Substitutions in a nanobody against a Chitinophaga DUF2185 protein

The starting design is a 123-residue nanobody modelled against a DUF2185 domain-containing protein from Chitinophaga. Its second binding loop, CDR2, and nearby arginines meet an acidic target loop, while CDR3 lies across a surface rich in aromatic side chains.

Target sequence: MNVAVFTTRYVYREGKPILYVFHHDEDGAWEFIGSDKSVNETDYMIIALEEIIKLDPSVLELADLPLGWAAYRDRTDAPWNLYLME

Starting nanobody: QVQLVESGGGLVQAGGSLRLSCTASGRTSSISRIAWFRQAPGKERDRVSAIALLTGGTWYHDSVKGRFTISRDNAKNTVYLQMNSLKPEDTAVYYCAARLFNYIPVGGVYAYWGQGTQVTVSS

Computed backbone of the complex, before any changes:
Amino acid sequence: MNVAVFTTRYVYREGKPILYVFHHDEDGAWEFIGSDKSVNETDYMIIALEEIIKLDPSVLELADLPLGWAAYRDRTDAPWNLYLME
Amino acid sequence: QVQLVESGGGLVQAGGSLRLSCTASGRTSSISRIAWFRQAPGKERDRVSAIALLTGGTWYHDSVKGRFTISRDNAKNTVYLQMNSLKPEDTAVYYCAARLFNYIPVGGVYAYWGQGTQVTVSS
Repeated sequence: MNVAVFTTRYVYREGKPILYVFHHDEDGAWEFIGSDKSVNETDYMIIALEEIIKLDPSVLELADLPLGWAAYRDRTDAPWNLYLME
Repeated sequence: QVQLVESGGGLVQAGGSLRLSCTASGRTSSISRIAWFRQAPGKERDRVSAIALLTGGTWYHDSVKGRFTISRDNAKNTVYLQMNSLKPEDTAVYYCAARLFNYIPVGGVYAYWGQGTQVTVSS
């Protein structure tokens, strides 16, 4: 069964790097985004988690990221920095 | 540019109910999540409840589960916090706050905050 996740057209269609990952405690949603400053709903896409993993397998390092936590990195070859969303 | 305005605070007896409203204006299509926070004097600000606007998913702090309900009216750009079975320990200033789509947190997850509304629960 495919897990649906949120990302942006910049990540999925334009190949921008994934720099932020969110595991939201409101709905259990996973969100994978880059550094783009767009804040519009229309930039968001719902895709299968498999597609994110194909784009960047390093997100597998975050498999145990708890609900309400996020991860950030400066670039795709940097370590993830985990933090509690407030 | 988003503005949030709270209303509905006041004085109520223990066991009573209040309904808080958070009305958003400006670039409301940019808002991904709304949360209610509260802060009592001398205490840290705590998240009370939150709603994800795309999915309708909701979150509640354990201290309010079963008593408080967050909901929304998209036509009015308004999020509500229905507070039932109020206790004196619920006394605080209540704030609504908004997170935007694709928000990159510098200093916090919520970019916009209301002015706050006082809730006082007397014994």

All structures and binding effects here, however plausible, are computed predictions and not measurements. Numbering is sequential along each chain and follows no antibody scheme. Target residues are always marked as such, and the rest belong to the nanobody. Each mutant is compared with the parent sequence, the best design up to that point.

Val109 in CDR3 rests against target Met85. Is Val109→Gln predicted to disrupt association with the target?

Result: No, predicted association is promoted, and Gln109 enters the parent sequence. It keeps that contact, while Arg99 gains one with target His24 and Pro105 with target Phe22. A polar tip may suit this spot beside the target's acidic end.

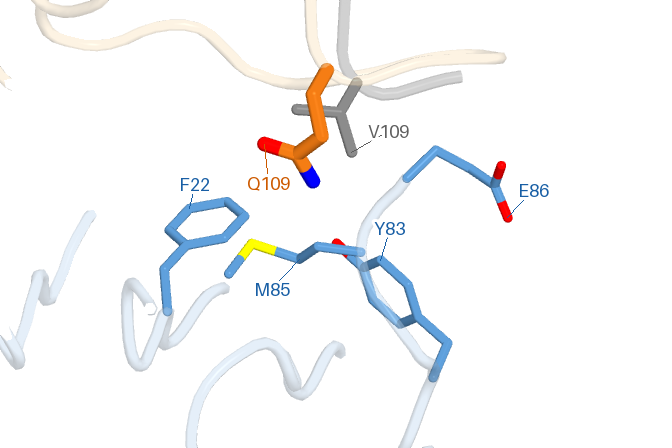
Val109→Gln near target Met85 and Glu86, with the old side chain gray, the new one orange and target residues blue. The close-ups each come from a single predicted structure, whose polar contacts are dashed; the description keeps to bonds found in a majority of the models.

Gln109 now lies against target Met85. Is the Gln109→Leu mutant expected to hold on as well as before?

Result: No, it holds on less well in the model. Leucine still reaches the methionine, but the contacts just gained by Arg99 and Pro105 disappear, suggesting that hydrophobic packing alone is insufficient here.

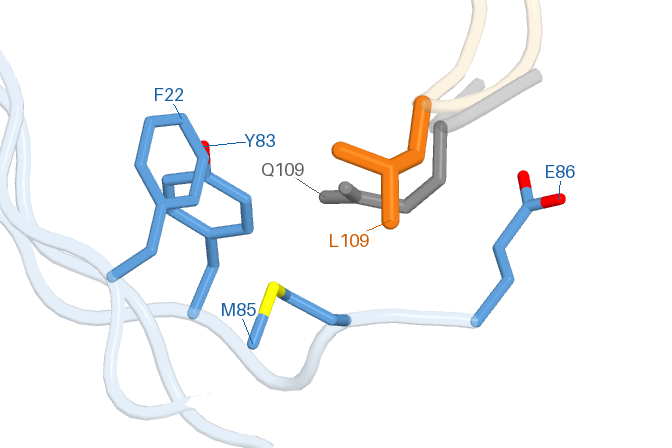
Gln109→Leu near target Met85 and Glu86.

In CDR3, Phe101 touches target Glu41 and Tyr44, and Ile104 touches target Tyr20 and Ser35. What is the predicted effect of Phe101→Pro + Ile104→Leu on binding?

Result: Strongly negative. No reliable bound arrangement emerges. Proline removes an aromatic ring and may distort the loop, but neither substitution is tested alone.

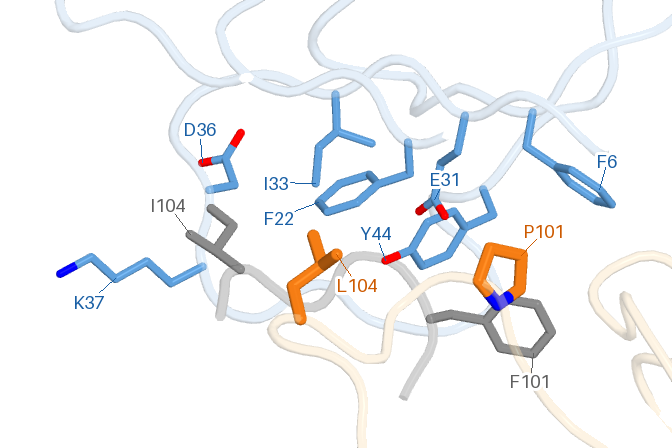
Phe101→Pro + Ile104→Leu near target Ile33, Asp36 and Tyr44.

Tyr110 in CDR3 only grazes target Glu26 and Glu86. Does Tyr110→Leu disrupt the modelled association?

Result: Yes, predicted association is disrupted. Leucine settles against target Glu86, but Trp59 loses its hydrogen bond to target Asp25. The tyrosine may support the interface indirectly.

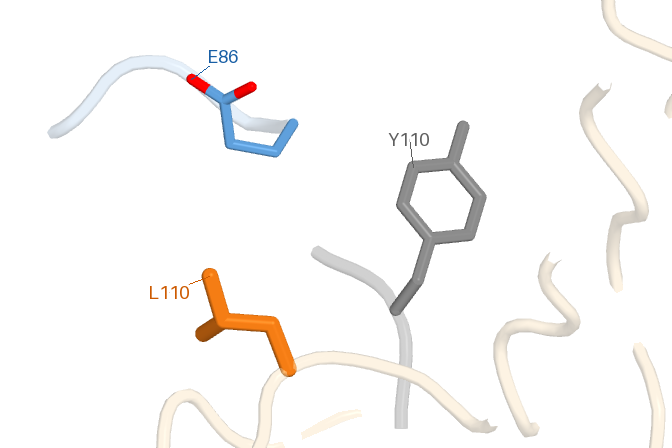
Tyr110→Leu beside target Glu86, with the old binder laid onto the new pose.

Arg99 in CDR3 contacts target His24 and forms a salt bridge with target Glu31. Should the Arg99→Gly mutant hold on as well as before?

Result: No, its predicted hold is far weaker. Glycine makes no lasting contact, and Arg33 loses its salt bridge to target Asp27. Both the lost charge and a looser backbone could contribute.

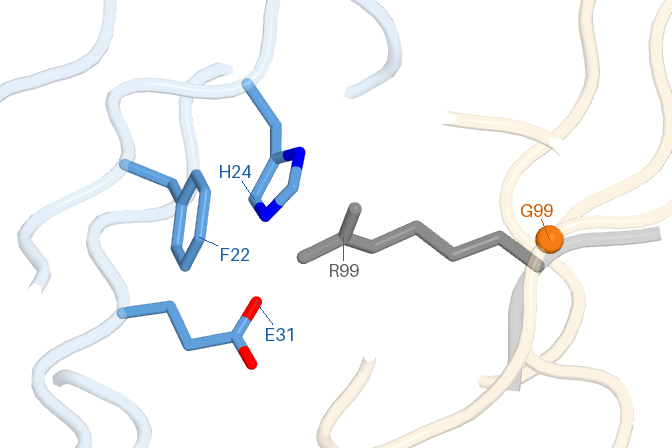
Arg99→Gly near target Phe22, His24 and Glu31.

In CDR2, Thr55 hydrogen-bonds to target Asp27, and Gly57 skims target Glu26 and Asp27. How does Thr55→Met + Gly57→His affect computed binding?

Result: Negatively. Methionine reaches target Phe6 and Ile46, and histidine meets target Asp27, but positions 55, 58 and 59 lose hydrogen bonds to the acidic loop. The added packing apparently cannot replace them.

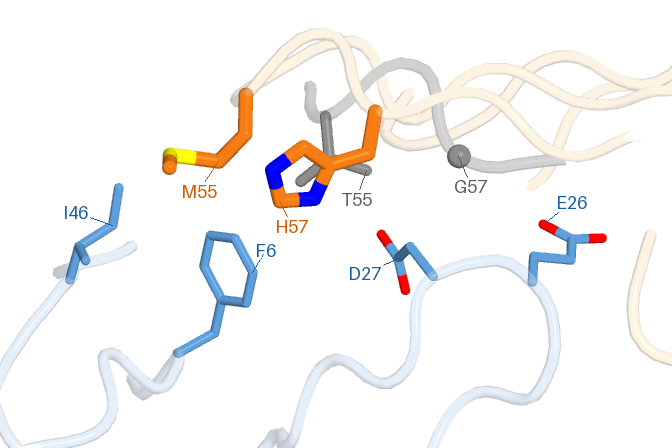
Thr55→Met + Gly57→His near target Phe6, Glu26, Asp27 and Ile46.

Ser29 in CDR1 hydrogen-bonds to target Glu41. Is Ser29→Ile predicted to disrupt association?

Result: No, modelled association is essentially unaffected, and serine stays. Isoleucine leans on the same glutamate, so that hydrogen bond seems replaceable.

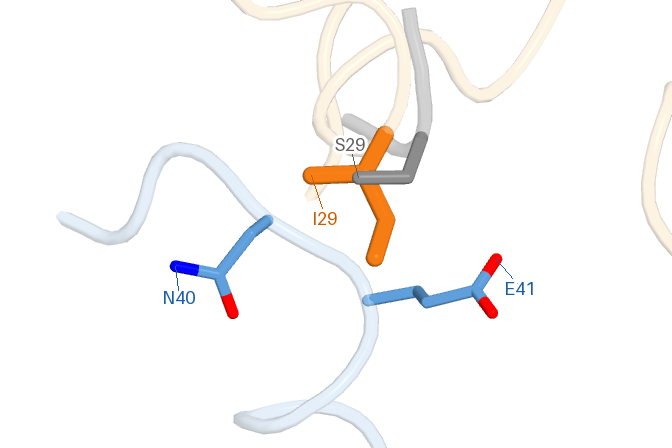
Ser29→Ile near target Asn40 and Glu41.

Leu54 in CDR2 contacts target Phe6 and Tyr44, while Tyr103 in CDR3 brushes target Phe22 and Ile33. Is the Leu54→Phe + Tyr103→Ser mutant expected to keep its hold?

Result: No, it holds on far less well in the model. Phenylalanine meets target Phe6 and Ile46, serine has no stable partner, and Pro105 leaves target Phe22. Extra bulk in CDR2 or lost support within CDR3 could be responsible.

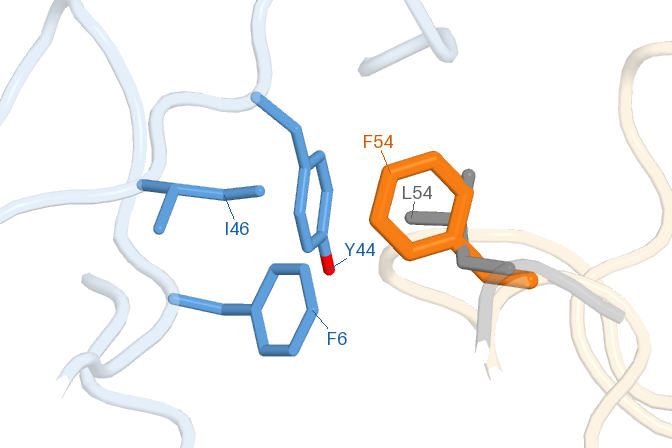
Leu54→Phe near target Phe6, Tyr44 and Ile46.

Phe101 sits against target Glu41 and Tyr44, and Tyr103 lightly touches target Phe22 and Ile33. What is the predicted effect of Phe101→Tyr + Tyr103→Gln on binding?

Result: Positive. Both substitutions are carried forward. Tyr101 keeps a ring against target Tyr44, Gln103 makes only glancing contacts, and the Asn102 backbone gains a hydrogen bond to target Glu31. The pair may seat the loop better, though neither can be credited alone.

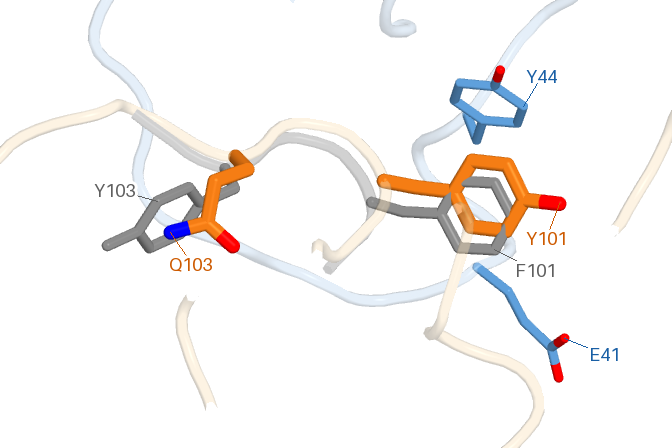
Phe101→Tyr + Tyr103→Gln near target Glu41 and Tyr44.

Asn102 in CDR3 touches target Thr8 and bonds through its backbone to target Glu31. Does Asn102→Gly disrupt the computed association?

Result: No, predicted association is about the same, and asparagine stays. Glycine preserves the backbone bond, suggesting that the side chain adds little.

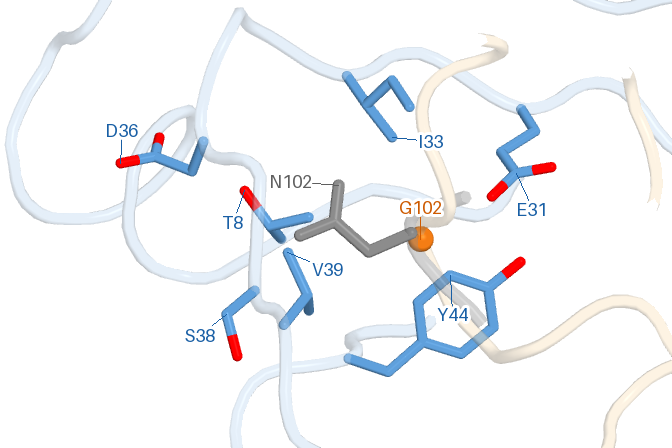
Asn102→Gly near target Thr8, Glu31 and Tyr44.

Gly108 in CDR3 has no persistent target contact. Should the Gly108→Lys mutant hold on as well as before?

Result: No, its predicted hold is much weaker. Lysine finds no partner, and Arg27 and Ser29 lose hydrogen bonds to target Asn40 and Glu41, respectively. The loop may need glycine's small size or backbone freedom.

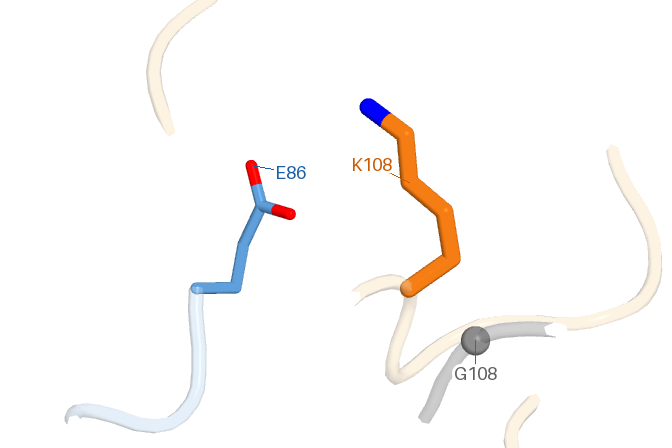
Gly108→Lys with target Glu86.

Asn102 still contacts target Thr8 and Glu31. What does Asn102→Arg do to predicted binding?

Result: The effect is strongly negative. Arginine reaches target Ile33, Ser35, Asp36 and Val39 and bonds to the backbone of target Gly34, but the nanobody shifts and loses contacts elsewhere. Since glycine is tolerated, excess bulk or the added charge is the likely problem.

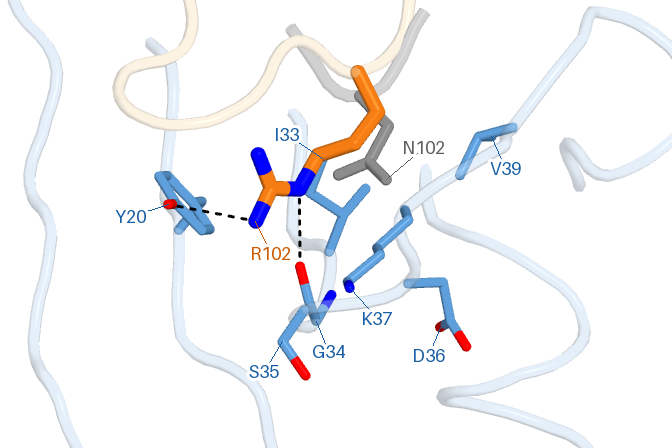
Asn102→Arg near target Ile33, Gly34 and Asp36, with the old binder laid onto the new pose.

Ala52 in CDR2 rests on target Asp27, while Asn102 meets target Thr8 and Glu31. Is Ala52→Pro + Asn102→Gly predicted to disrupt association?

Result: No, computed association is largely unaffected, and the parent sequence stands. Proline keeps alanine's contact, and the glycine backbone bonds to target Tyr44. Gains elsewhere, including a bond from Ser30 to target Asn40, may offset losses such as the Thr58 backbone bond to target Glu26.

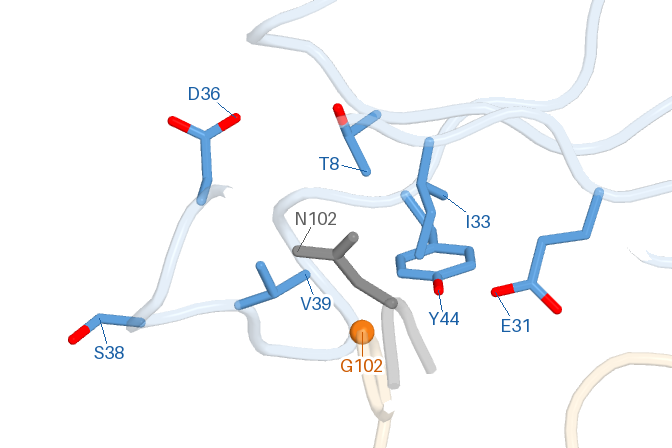
Asn102→Gly near target Glu31 and Tyr44.

Gln109 contacts target Met85. Is the Gln109→Val mutant expected to hold on as well as the current parent sequence?

Result: No, it holds on far less well in the model. Valine still touches the methionine, but Arg99 leaves target His24, as it does with leucine here. Glutamine may help position CDR3, although the contacts hardly explain so large a drop.

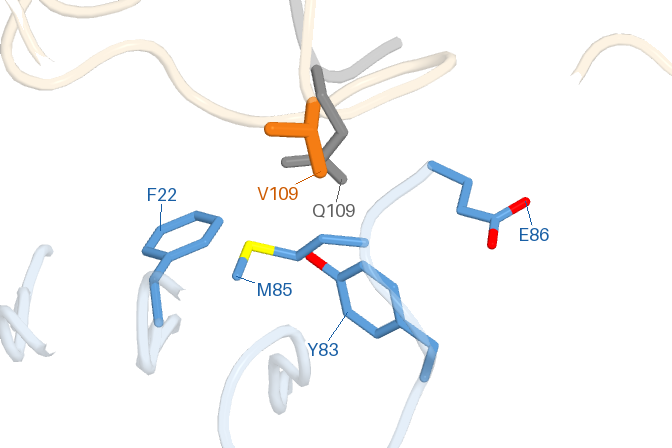
Gln109→Val near target Phe22 and Met85.

Tyr101 lies against target Tyr44. What is the predicted effect of Tyr101→Met on binding?

Result: Strongly negative. Methionine touches target Glu41 and Tyr44, but the Asn102 backbone loses its bond to target Glu31. A rigid ring probably organizes this stretch better than a flexible chain.

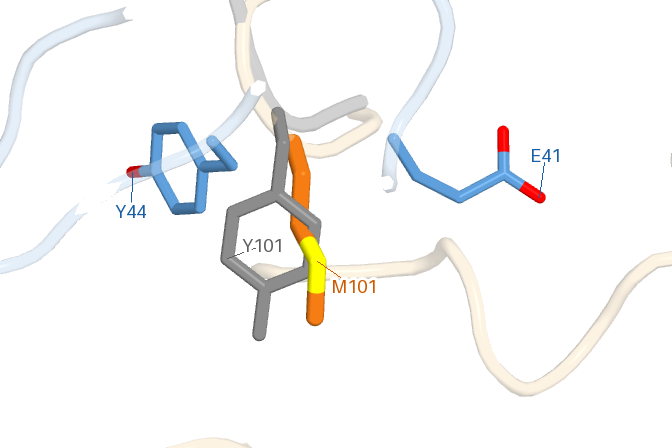
Tyr101→Met near target Glu41 and Tyr44.

Asn102 touches target Thr8 and Glu31, whereas Gly108 has no regular partner. Does Asn102→Gly + Gly108→Lys disrupt the modelled association?

Result: Yes, predicted association is severely disrupted. The Gly102 backbone bonds to target Tyr44, lysine remains unpaired, and Arg99 loses its salt bridge to target Glu31. The two single mutants point to lysine as the likely cause.

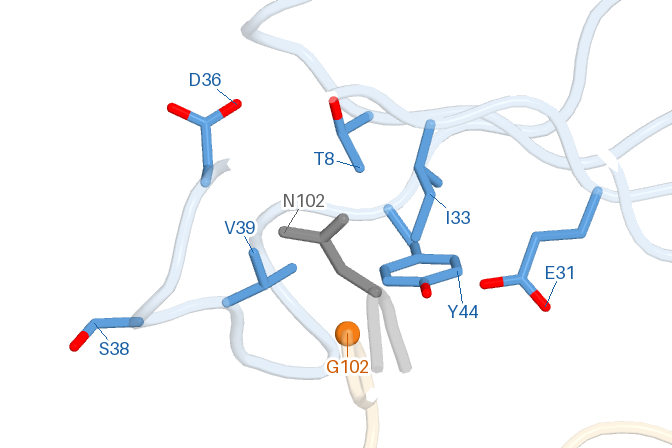
Asn102→Gly near target Thr8, Glu31 and Tyr44.

Thr58 in CDR2 shares a backbone-to-backbone hydrogen bond with target Glu26. Should the Thr58→Ser mutant hold on as well as before?

Result: Yes, and it is predicted to hold even better, so Ser58 is kept. Serine drops a methyl group and preserves the bond. The contacts do not explain the gain.

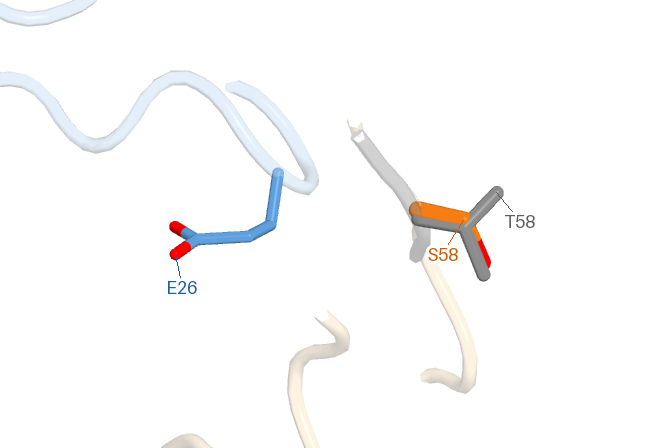
Thr58→Ser beside target Glu26.

Arg33 in CDR1 hydrogen-bonds to target His24 and forms salt bridges with target Glu26 and Asp27, while Arg99 lies on target Phe22 and His24. What is the effect of Arg33→Asn + Arg99→Lys on computed binding?

Result: Strongly negative. The nanobody can no longer be placed with confidence. Asparagine removes a charge facing the acidic loop, and lysine lacks arginine's flat guanidinium group, so either could contribute.

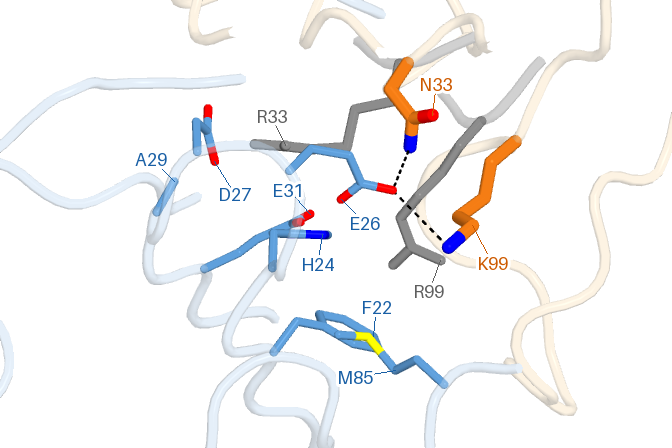
Arg33→Asn + Arg99→Lys near target His24, Glu26, Asp27 and Glu31.

The best design carries Thr58→Ser + Phe101→Tyr + Tyr103→Gln + Val109→Gln. It has a confidently modelled interface and is predicted to bind far better than the starting design.

Final nanobody: QVQLVESGGGLVQAGGSLRLSCTASGRTSSISRIAWFRQAPGKERDRVSAIALLTGGSWYHDSVKGRFTISRDNAKNTVYLQMNSLKPEDTAVYYCAARLYNQIPVGGQYAYWGQGTQVTVSS

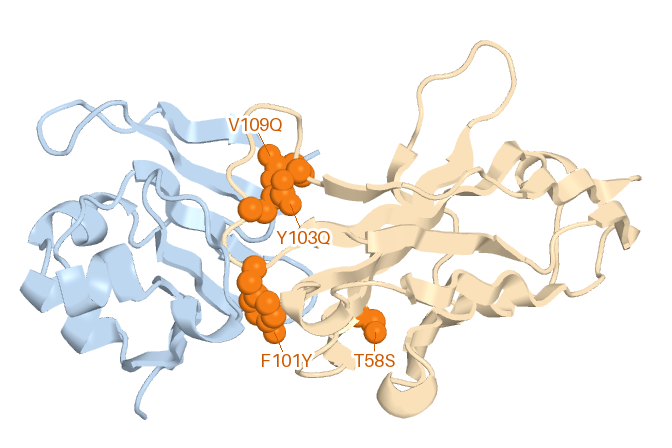
The whole final complex, with the target pale blue, the binder pale orange and side chains that differ from the start as orange spheres.

The predictions favor a binder that meets the acidic loop of target Asp25, Glu26 and Asp27 with positive charge from Arg33 and Arg47 and hydrogen bonds from Thr55, Trp59 and the backbone at position 58, where serine is preferred to threonine. In CDR3 they favor Arg99 against target Phe22 and His24, and an aromatic ring at 101 against target Tyr44, best as tyrosine paired with Gln103. Beside target Met85, glutamine at 109 does better than valine or leucine. Leu54 covers target Phe6, while Ile104 and Pro105 cover target Tyr20.

The predictions also favor a small or modest residue at 102 and keeping Gly108 and Tyr110, despite their scant target contact. They argue against removing Arg99, placing long basic side chains at 102 or 108 even on this acidic target, and trading the hydrogen bonds of CDR2 for bulkier packing.